Q: How can a minibinder cover a site that mixes aromatic rings, prolines and aliphatic side chains with charged arginines and glutamates? The site belongs to a DinB-like domain-containing protein from Acidobacteriota.

The target sequence is: MNPPAAAGGTGRIAMKYETIDEIYAGNEKARVRLKEVVATLPDETATALPEGEKWTVAQIVEHISMVDEGAMRICARLLRKAQEAGQAHDGKVVISDNFMQKGAEIAAIKIQAPDIVQPTGTKSIADSLAKLDEISVKLESMRDLFKSVDGTELKFPHPFFGDISAHEWLTLKGGHERRHTKQIENVLAKIK

The starting binder is: LKKYYNLNELIGVLQPQKEEDGKIYSYYMFLTPEDDFITVKIVEDNGIKIVEVKLYTDDGVESETMDYEDFKEKFGVN

A: It has to shield the nonpolar surface from water while leaving charged groups solvated or paired. The starting design approaches mainly through its beta strands. Every structure and outcome here is predicted by a model, with no binding measurements behind it. Each variant is built on, and compared with, the best design so far, called the incumbent.

Q: What does Ile11Leu/Leu14Val/Thr39Asn do to the binder?

A: It is predicted to improve binding and becomes the incumbent. On the first strand, Leu11 rests against target Met66 and Glu69, where isoleucine only grazed Glu69. Val14 keeps target Pro114 but gives up Trp55 and His63. On the third strand, Asn39 just reaches target Phe156 and Pro157, whereas threonine had no lasting contact. No single change can be given the credit.

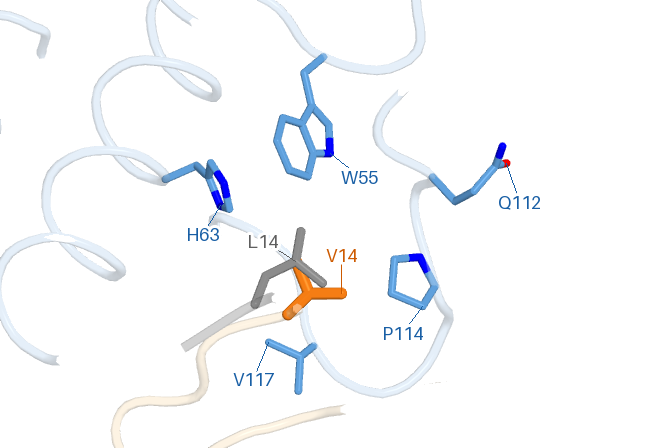
Leu14Val near target Trp55, His63 and Pro114, with the old side chain gray, the new one orange and target residues blue. Only one of the repeated predictions is pictured each time, with dashes for its possible hydrogen bonds; only those that persist from model to model count as bonds in the text.

Q: What about Leu11Ala/Tyr27Phe/Ile42Val?

A: This variant is predicted to bind more weakly. Ala11 only brushes target Met66 and loses Glu69. Phe27 meets target Pro159 as tyrosine did, and position 42 stays at the fringe of target Ile116. The shortened side chain at 11 is the likeliest cause, though it is not isolated.

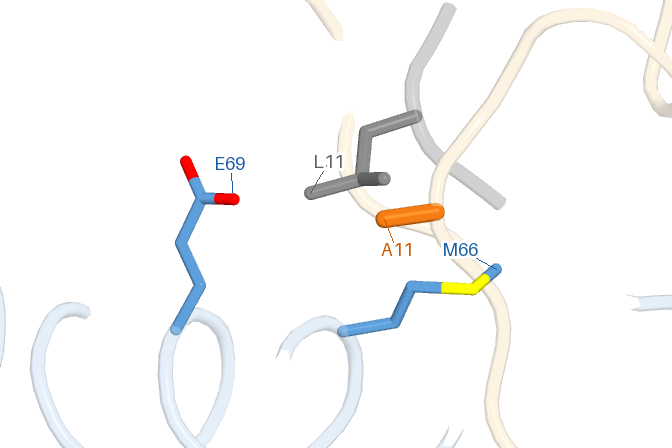
Leu11Ala beside target Met66 and Glu69.

Q: And Gly12Asp, on the first strand?

A: The change is predicted to impair binding. Glycine lies lightly against target Met66 and Val117. Aspartate presses on Val117 and the binder shifts, parting its Tyr28 from target Val117 and its Leu31 from target Glu69, although other contacts form. There may be too little room for a charged side chain in this nonpolar spot.

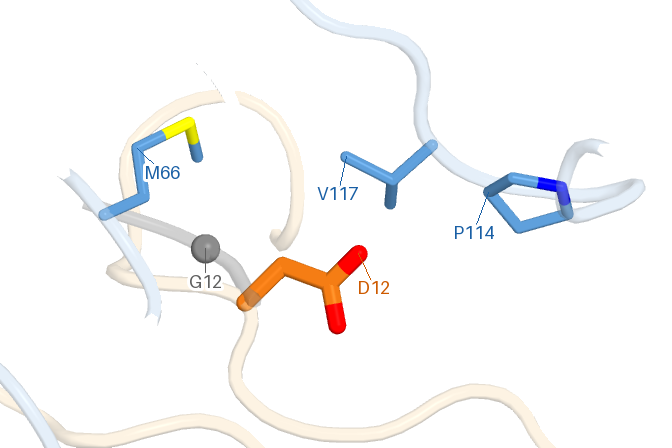
Gly12Asp with target Met66, Pro114 and Val117.

Q: How does Leu31Phe/Asp35Ser/Tyr56Phe fare?

A: Predicted binding is about the same, so the incumbent stays. Phe31 retains target Gly70 and Arg73 but not Glu69, Ser35 gives up the salt bridge to target Arg73, and Phe56 keeps tyrosine's partners, target Phe156 and Pro157. Either the bridge matters little here or something offsets its loss, perhaps a hydrogen bond gained between binder Tyr28 and the backbone of target Asp115.

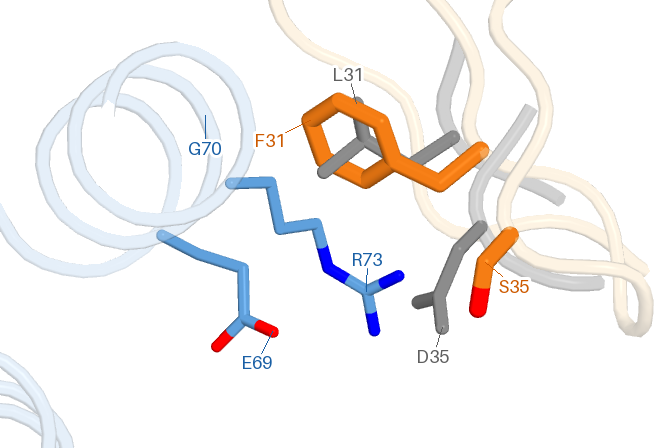
Leu31Phe/Asp35Ser near target Glu69, Gly70 and Arg73.

Q: What happens with Tyr56Val, on the fourth strand?

A: The variant is predicted to bind more weakly. Valine still touches target Phe156 and Pro157, so the local contacts do not explain it. Binder Thr32 and Phe37 both lose their hold on target Arg73, which may outweigh a new salt bridge from binder Lys18 to target Glu105.

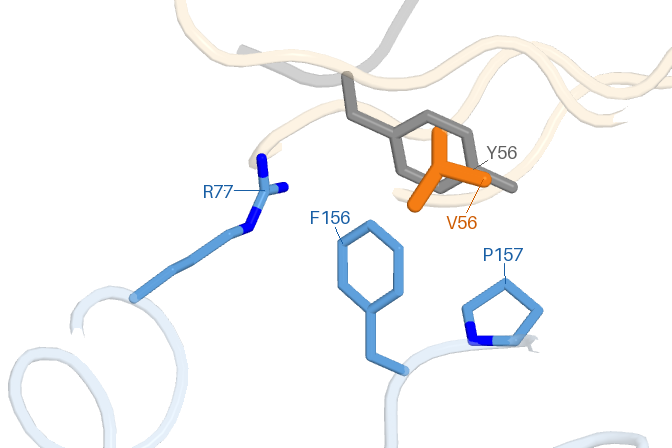
Tyr56Val with target Arg77, Phe156 and Pro157.

Q: What is the effect of Tyr28His, on the second strand?

A: It is predicted to impair binding severely. Tyrosine lies across target Pro114, Ile116 and Val117, while the histidine variant cannot be placed reliably on the target. A smaller, more polar ring probably covers this hydrophobic loop poorly.

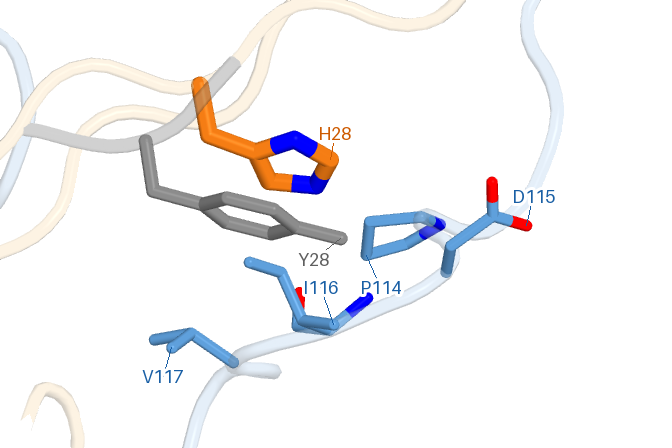
Tyr28His by target Pro114, Asp115, Ile116 and Val117.

Q: And Asp35Asn/Asp36Glu/Asn39Glu, all on the third strand?

A: This combination is predicted to bind far more weakly. In the incumbent, Asp35 forms a salt bridge with target Arg73, the backbone of Asp36 hydrogen bonds to that arginine, and Asn39 skims target Phe156 and Pro157. The variant gives no trustworthy arrangement to compare. Removing a charge beside arginine and adding one beside nonpolar rings could both contribute.

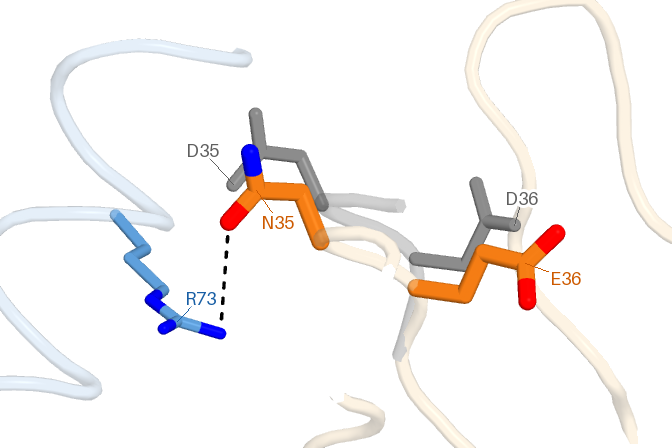
Asp35Asn/Asp36Glu beside target Arg73.

Q: What does Met29Val do?

A: It is predicted to impair binding greatly. From the second strand, methionine reaches Gly70 and Ile74 on a target helix, whereas valine touches target Pro159 instead. Binder Leu31, Phe37 and Thr57 also lose contacts along that helix. A long, flexible side chain seems to span a gap that a short, branched one cannot.

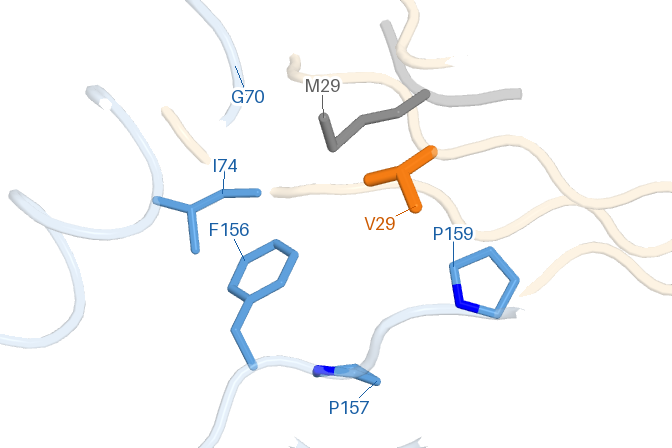
Met29Val among target Gly70, Ile74, Phe156 and Pro159.

Q: What about Phe37Ala, on the third strand?

A: The variant is predicted to bind more tightly and is the new incumbent. Phenylalanine touched target Arg73, Ile74, Arg77 and Phe156, while alanine sits against Phe156 and Pro157. Binder Gln15 gains a hydrogen bond to target His158, and binder Pro16 meets target Arg179, though a few contacts elsewhere disappear. Removing the bulky ring may let the sheet settle into a better fit.

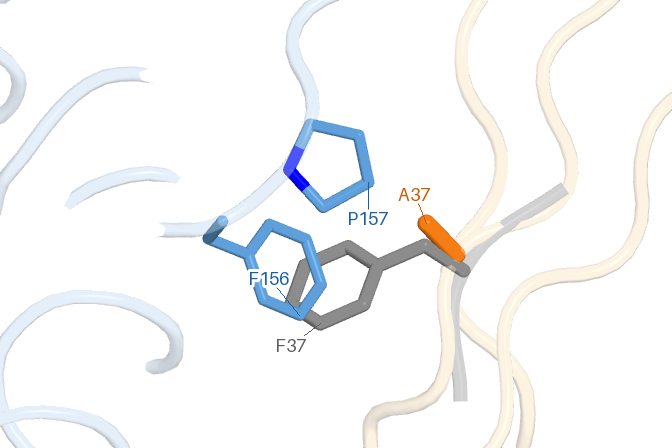
Phe37Ala near target Phe156 and Pro157, with the old binder overlaid on the new pose.

Q: How does Leu11Val/Tyr28Arg/Tyr68Phe compare?

A: It is predicted to bind more weakly. Val11 keeps target Glu69 but loses Met66. Arg28 still lies against target Pro114 and Ile116, trading packing on Val117 for hydrogen bonds to that loop's backbone. Phe68, on the binder's helix, settles against target Ile116. Binder Asn39 also loses a hydrogen bond that it makes in the incumbent, to the backbone of target Pro157. The gains apparently fail to cover the losses, but the blame cannot be assigned.

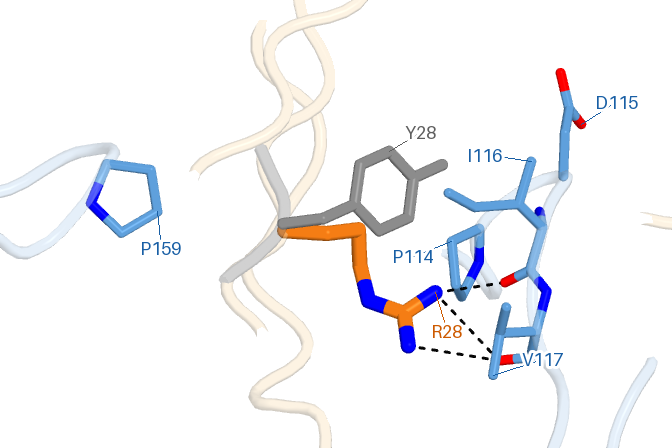
Tyr28Arg with target Pro114, Ile116 and Val117.

Q: What comes of Asp35Glu?

A: It is predicted to impair binding. Glutamate preserves the salt bridge to target Arg73, but lacks aspartate's close packing against it and the backbone hydrogen bond to target Arg77. Since the charge is unchanged, the extra methylene probably spoils the fit.

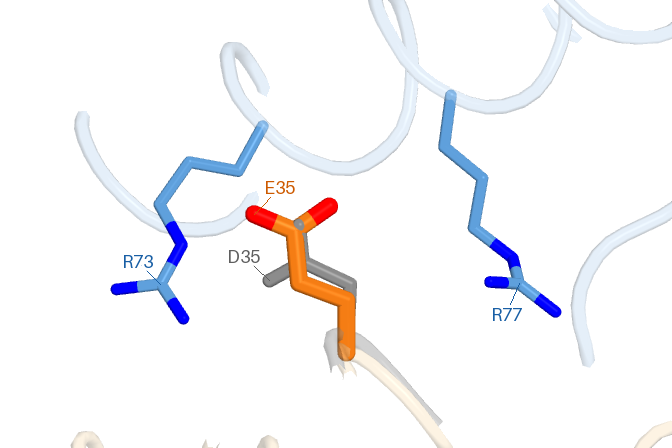
Asp35Glu beside target Arg73 and Arg77.

Q: And Asn39Asp?

A: This variant is predicted to bind more weakly. Both side chains touch target Pro159, but only asparagine hydrogen bonds to the backbone of target Pro157. Its amide can donate a hydrogen to a carbonyl and a carboxylate cannot, which plausibly explains the difference.

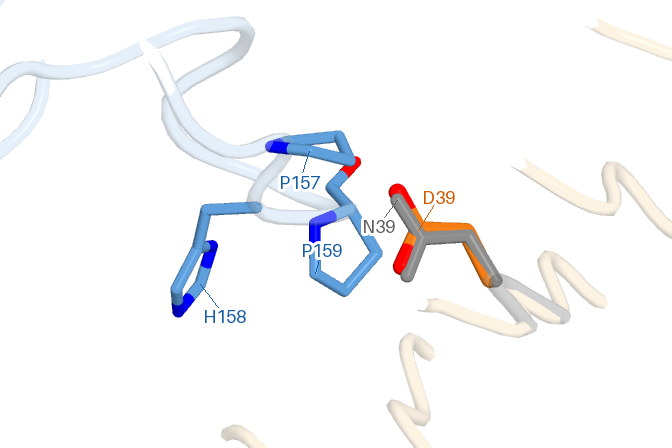
Asn39Asp near target Pro157, His158 and Pro159.

Q: Where does Gln17Glu/Tyr28Ile/Asp35Glu stand?

A: Together the changes are predicted to impair binding. Glu17 leans on target Gln112, which glutamine only grazed. Ile28 keeps target Pro114 and Val117 but loses Ile116. Glu35 leaves target Arg73 to lie against Arg77 and pair with Arg80, and binder Thr32 loses its backbone hydrogen bond to Arg73. Asp35Glu is unfavorable alone, so it may account for part of this.

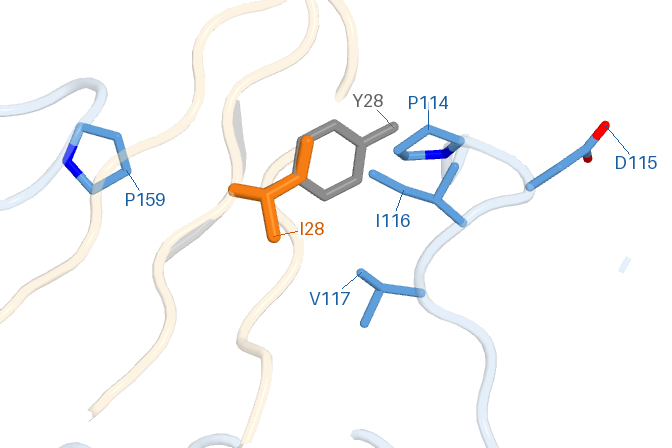
Tyr28Ile by target Pro114, Ile116 and Val117.

Q: What does Tyr56Phe do by itself?

A: It leaves predicted binding essentially unchanged and is not carried forward. Either ring rests on target Pro157, suggesting that the hydroxyl adds little.

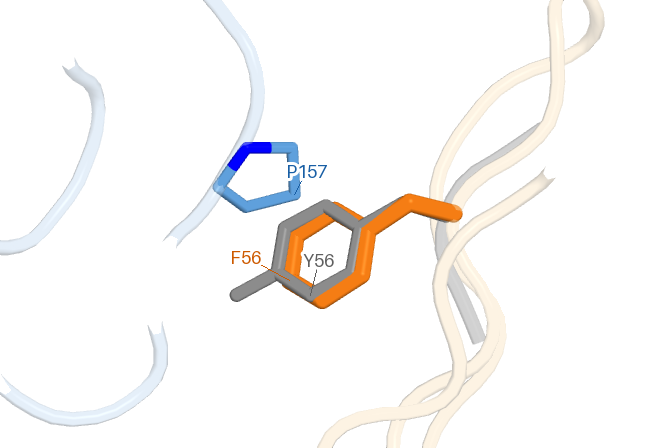
Tyr56Phe beside target Pro157.

Q: And Leu31Glu/Asn39Thr/Tyr56Phe?

A: The variant is predicted to bind far more weakly, and no dependable complex emerges. The incumbent's Leu31 nestles among target Gly70, Arg73, Ile74 and Phe156, where burying a carboxylate is likely to be costly despite the arginine. Threonine at 39 may also forfeit the hydrogen bond to target Pro157. As Tyr56Phe is neutral alone, suspicion falls on these two changes.

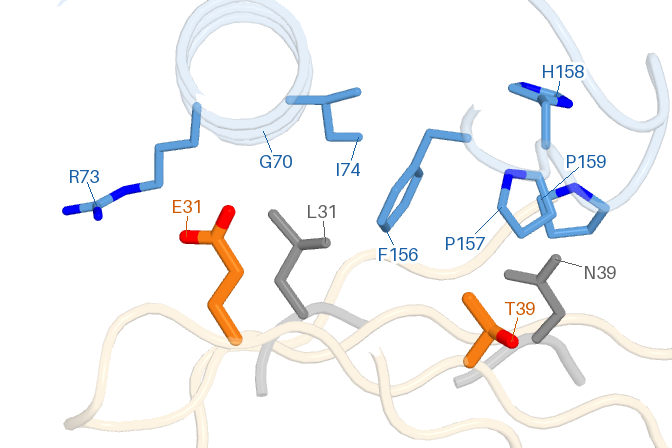
Leu31Glu/Asn39Thr with target Gly70, Arg73, Ile74, Phe156 and Pro157.

Q: How about Gln17Glu alone, on the first strand?

A: It is predicted to impair binding. Glutamine makes only glancing contact with target Ile109, Lys110, Gln112 and Ala113, and glutamate with Ile109 and Gln112. Neighboring binder Pro16 loses target Arg179, but these small differences offer no firm explanation.

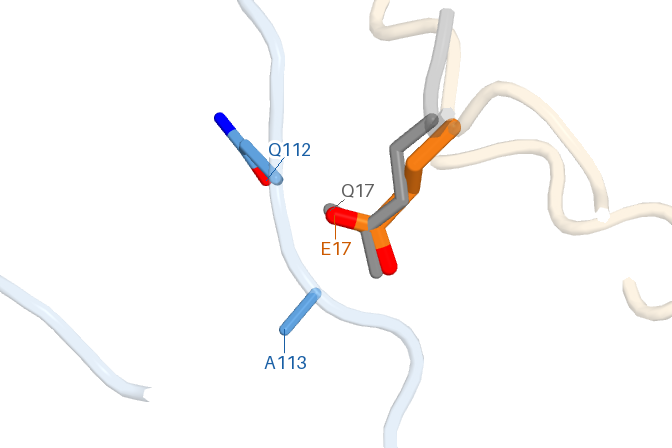
Gln17Glu near target Gln112 and Ala113.

Q: What happens with Pro16Ile?

A: This variant is predicted to bind far more tightly and becomes the incumbent. Proline touched target Ile106, Ile109 and Arg179, while isoleucine keeps Ile106 and reaches Phe160. The first strand rearranges its contacts too: Val13 moves from target Val67 to Gly70, Val14 moves from target Pro114 to His158 and Pro159, and Gln15 loses its hydrogen bond to His158. Isoleucine offers hydrophobic bulk and suits a strand better than proline, so both packing and backbone shape may contribute.

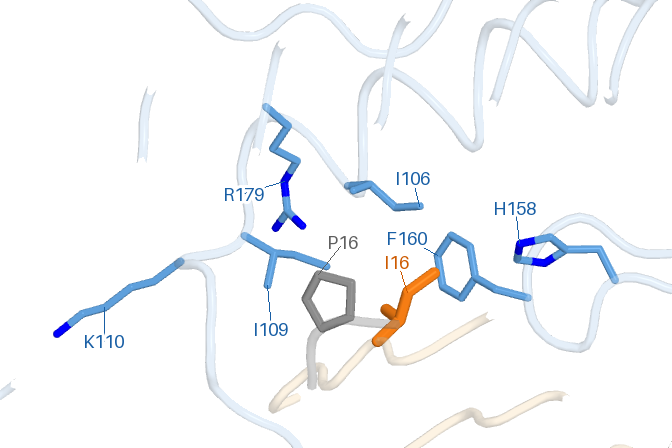
Pro16Ile among target Ile106, Ile109, Phe160 and Arg179.

Q: Which design is best overall?

A: The one carrying Ile11Leu/Leu14Val/Pro16Ile/Phe37Ala/Thr39Asn. It is predicted to bind far more tightly than the start, with a confidently modelled interface.

Its sequence is: LKKYYNLNELLGVVQIQKEEDGKIYSYYMFLTPEDDAINVKIVEDNGIKIVEVKLYTDDGVESETMDYEDFKEKFGVN

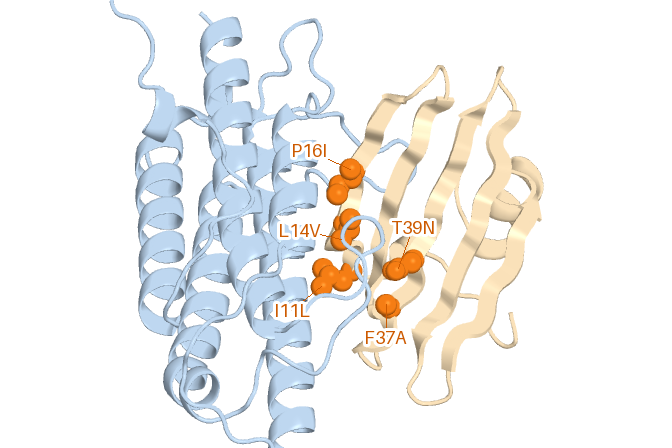
The whole final complex, with the target pale blue, the binder pale orange and side chains that differ from the start as orange spheres.

Q: So what does this target want from a binder?

A: The predictions favor a sheet with a hydrophobic face of well-matched sizes. Ile16 meets target Ile106 and Phe160, Tyr28 covers target Pro114 and Ile116, and the long Met29 now reaches target Phe156, Pro159 and Trp169. Leucines at 11 and 31 appear to suit the target helix, though that evidence comes from combined changes. Small residues are favored at binder positions 12 and 37, and either tyrosine or phenylalanine serves at 56.

Among polar contacts, the predictions favor an amide at 39 to bond with the backbone of target Pro157, and aspartate over glutamate at 35, beside target Arg73 and Arg77. They argue against shortening Met29 or Tyr56 to valine, placing histidine at 28, keeping proline at 16, and introducing acidic side chains at 12, 17, 39 and probably 31.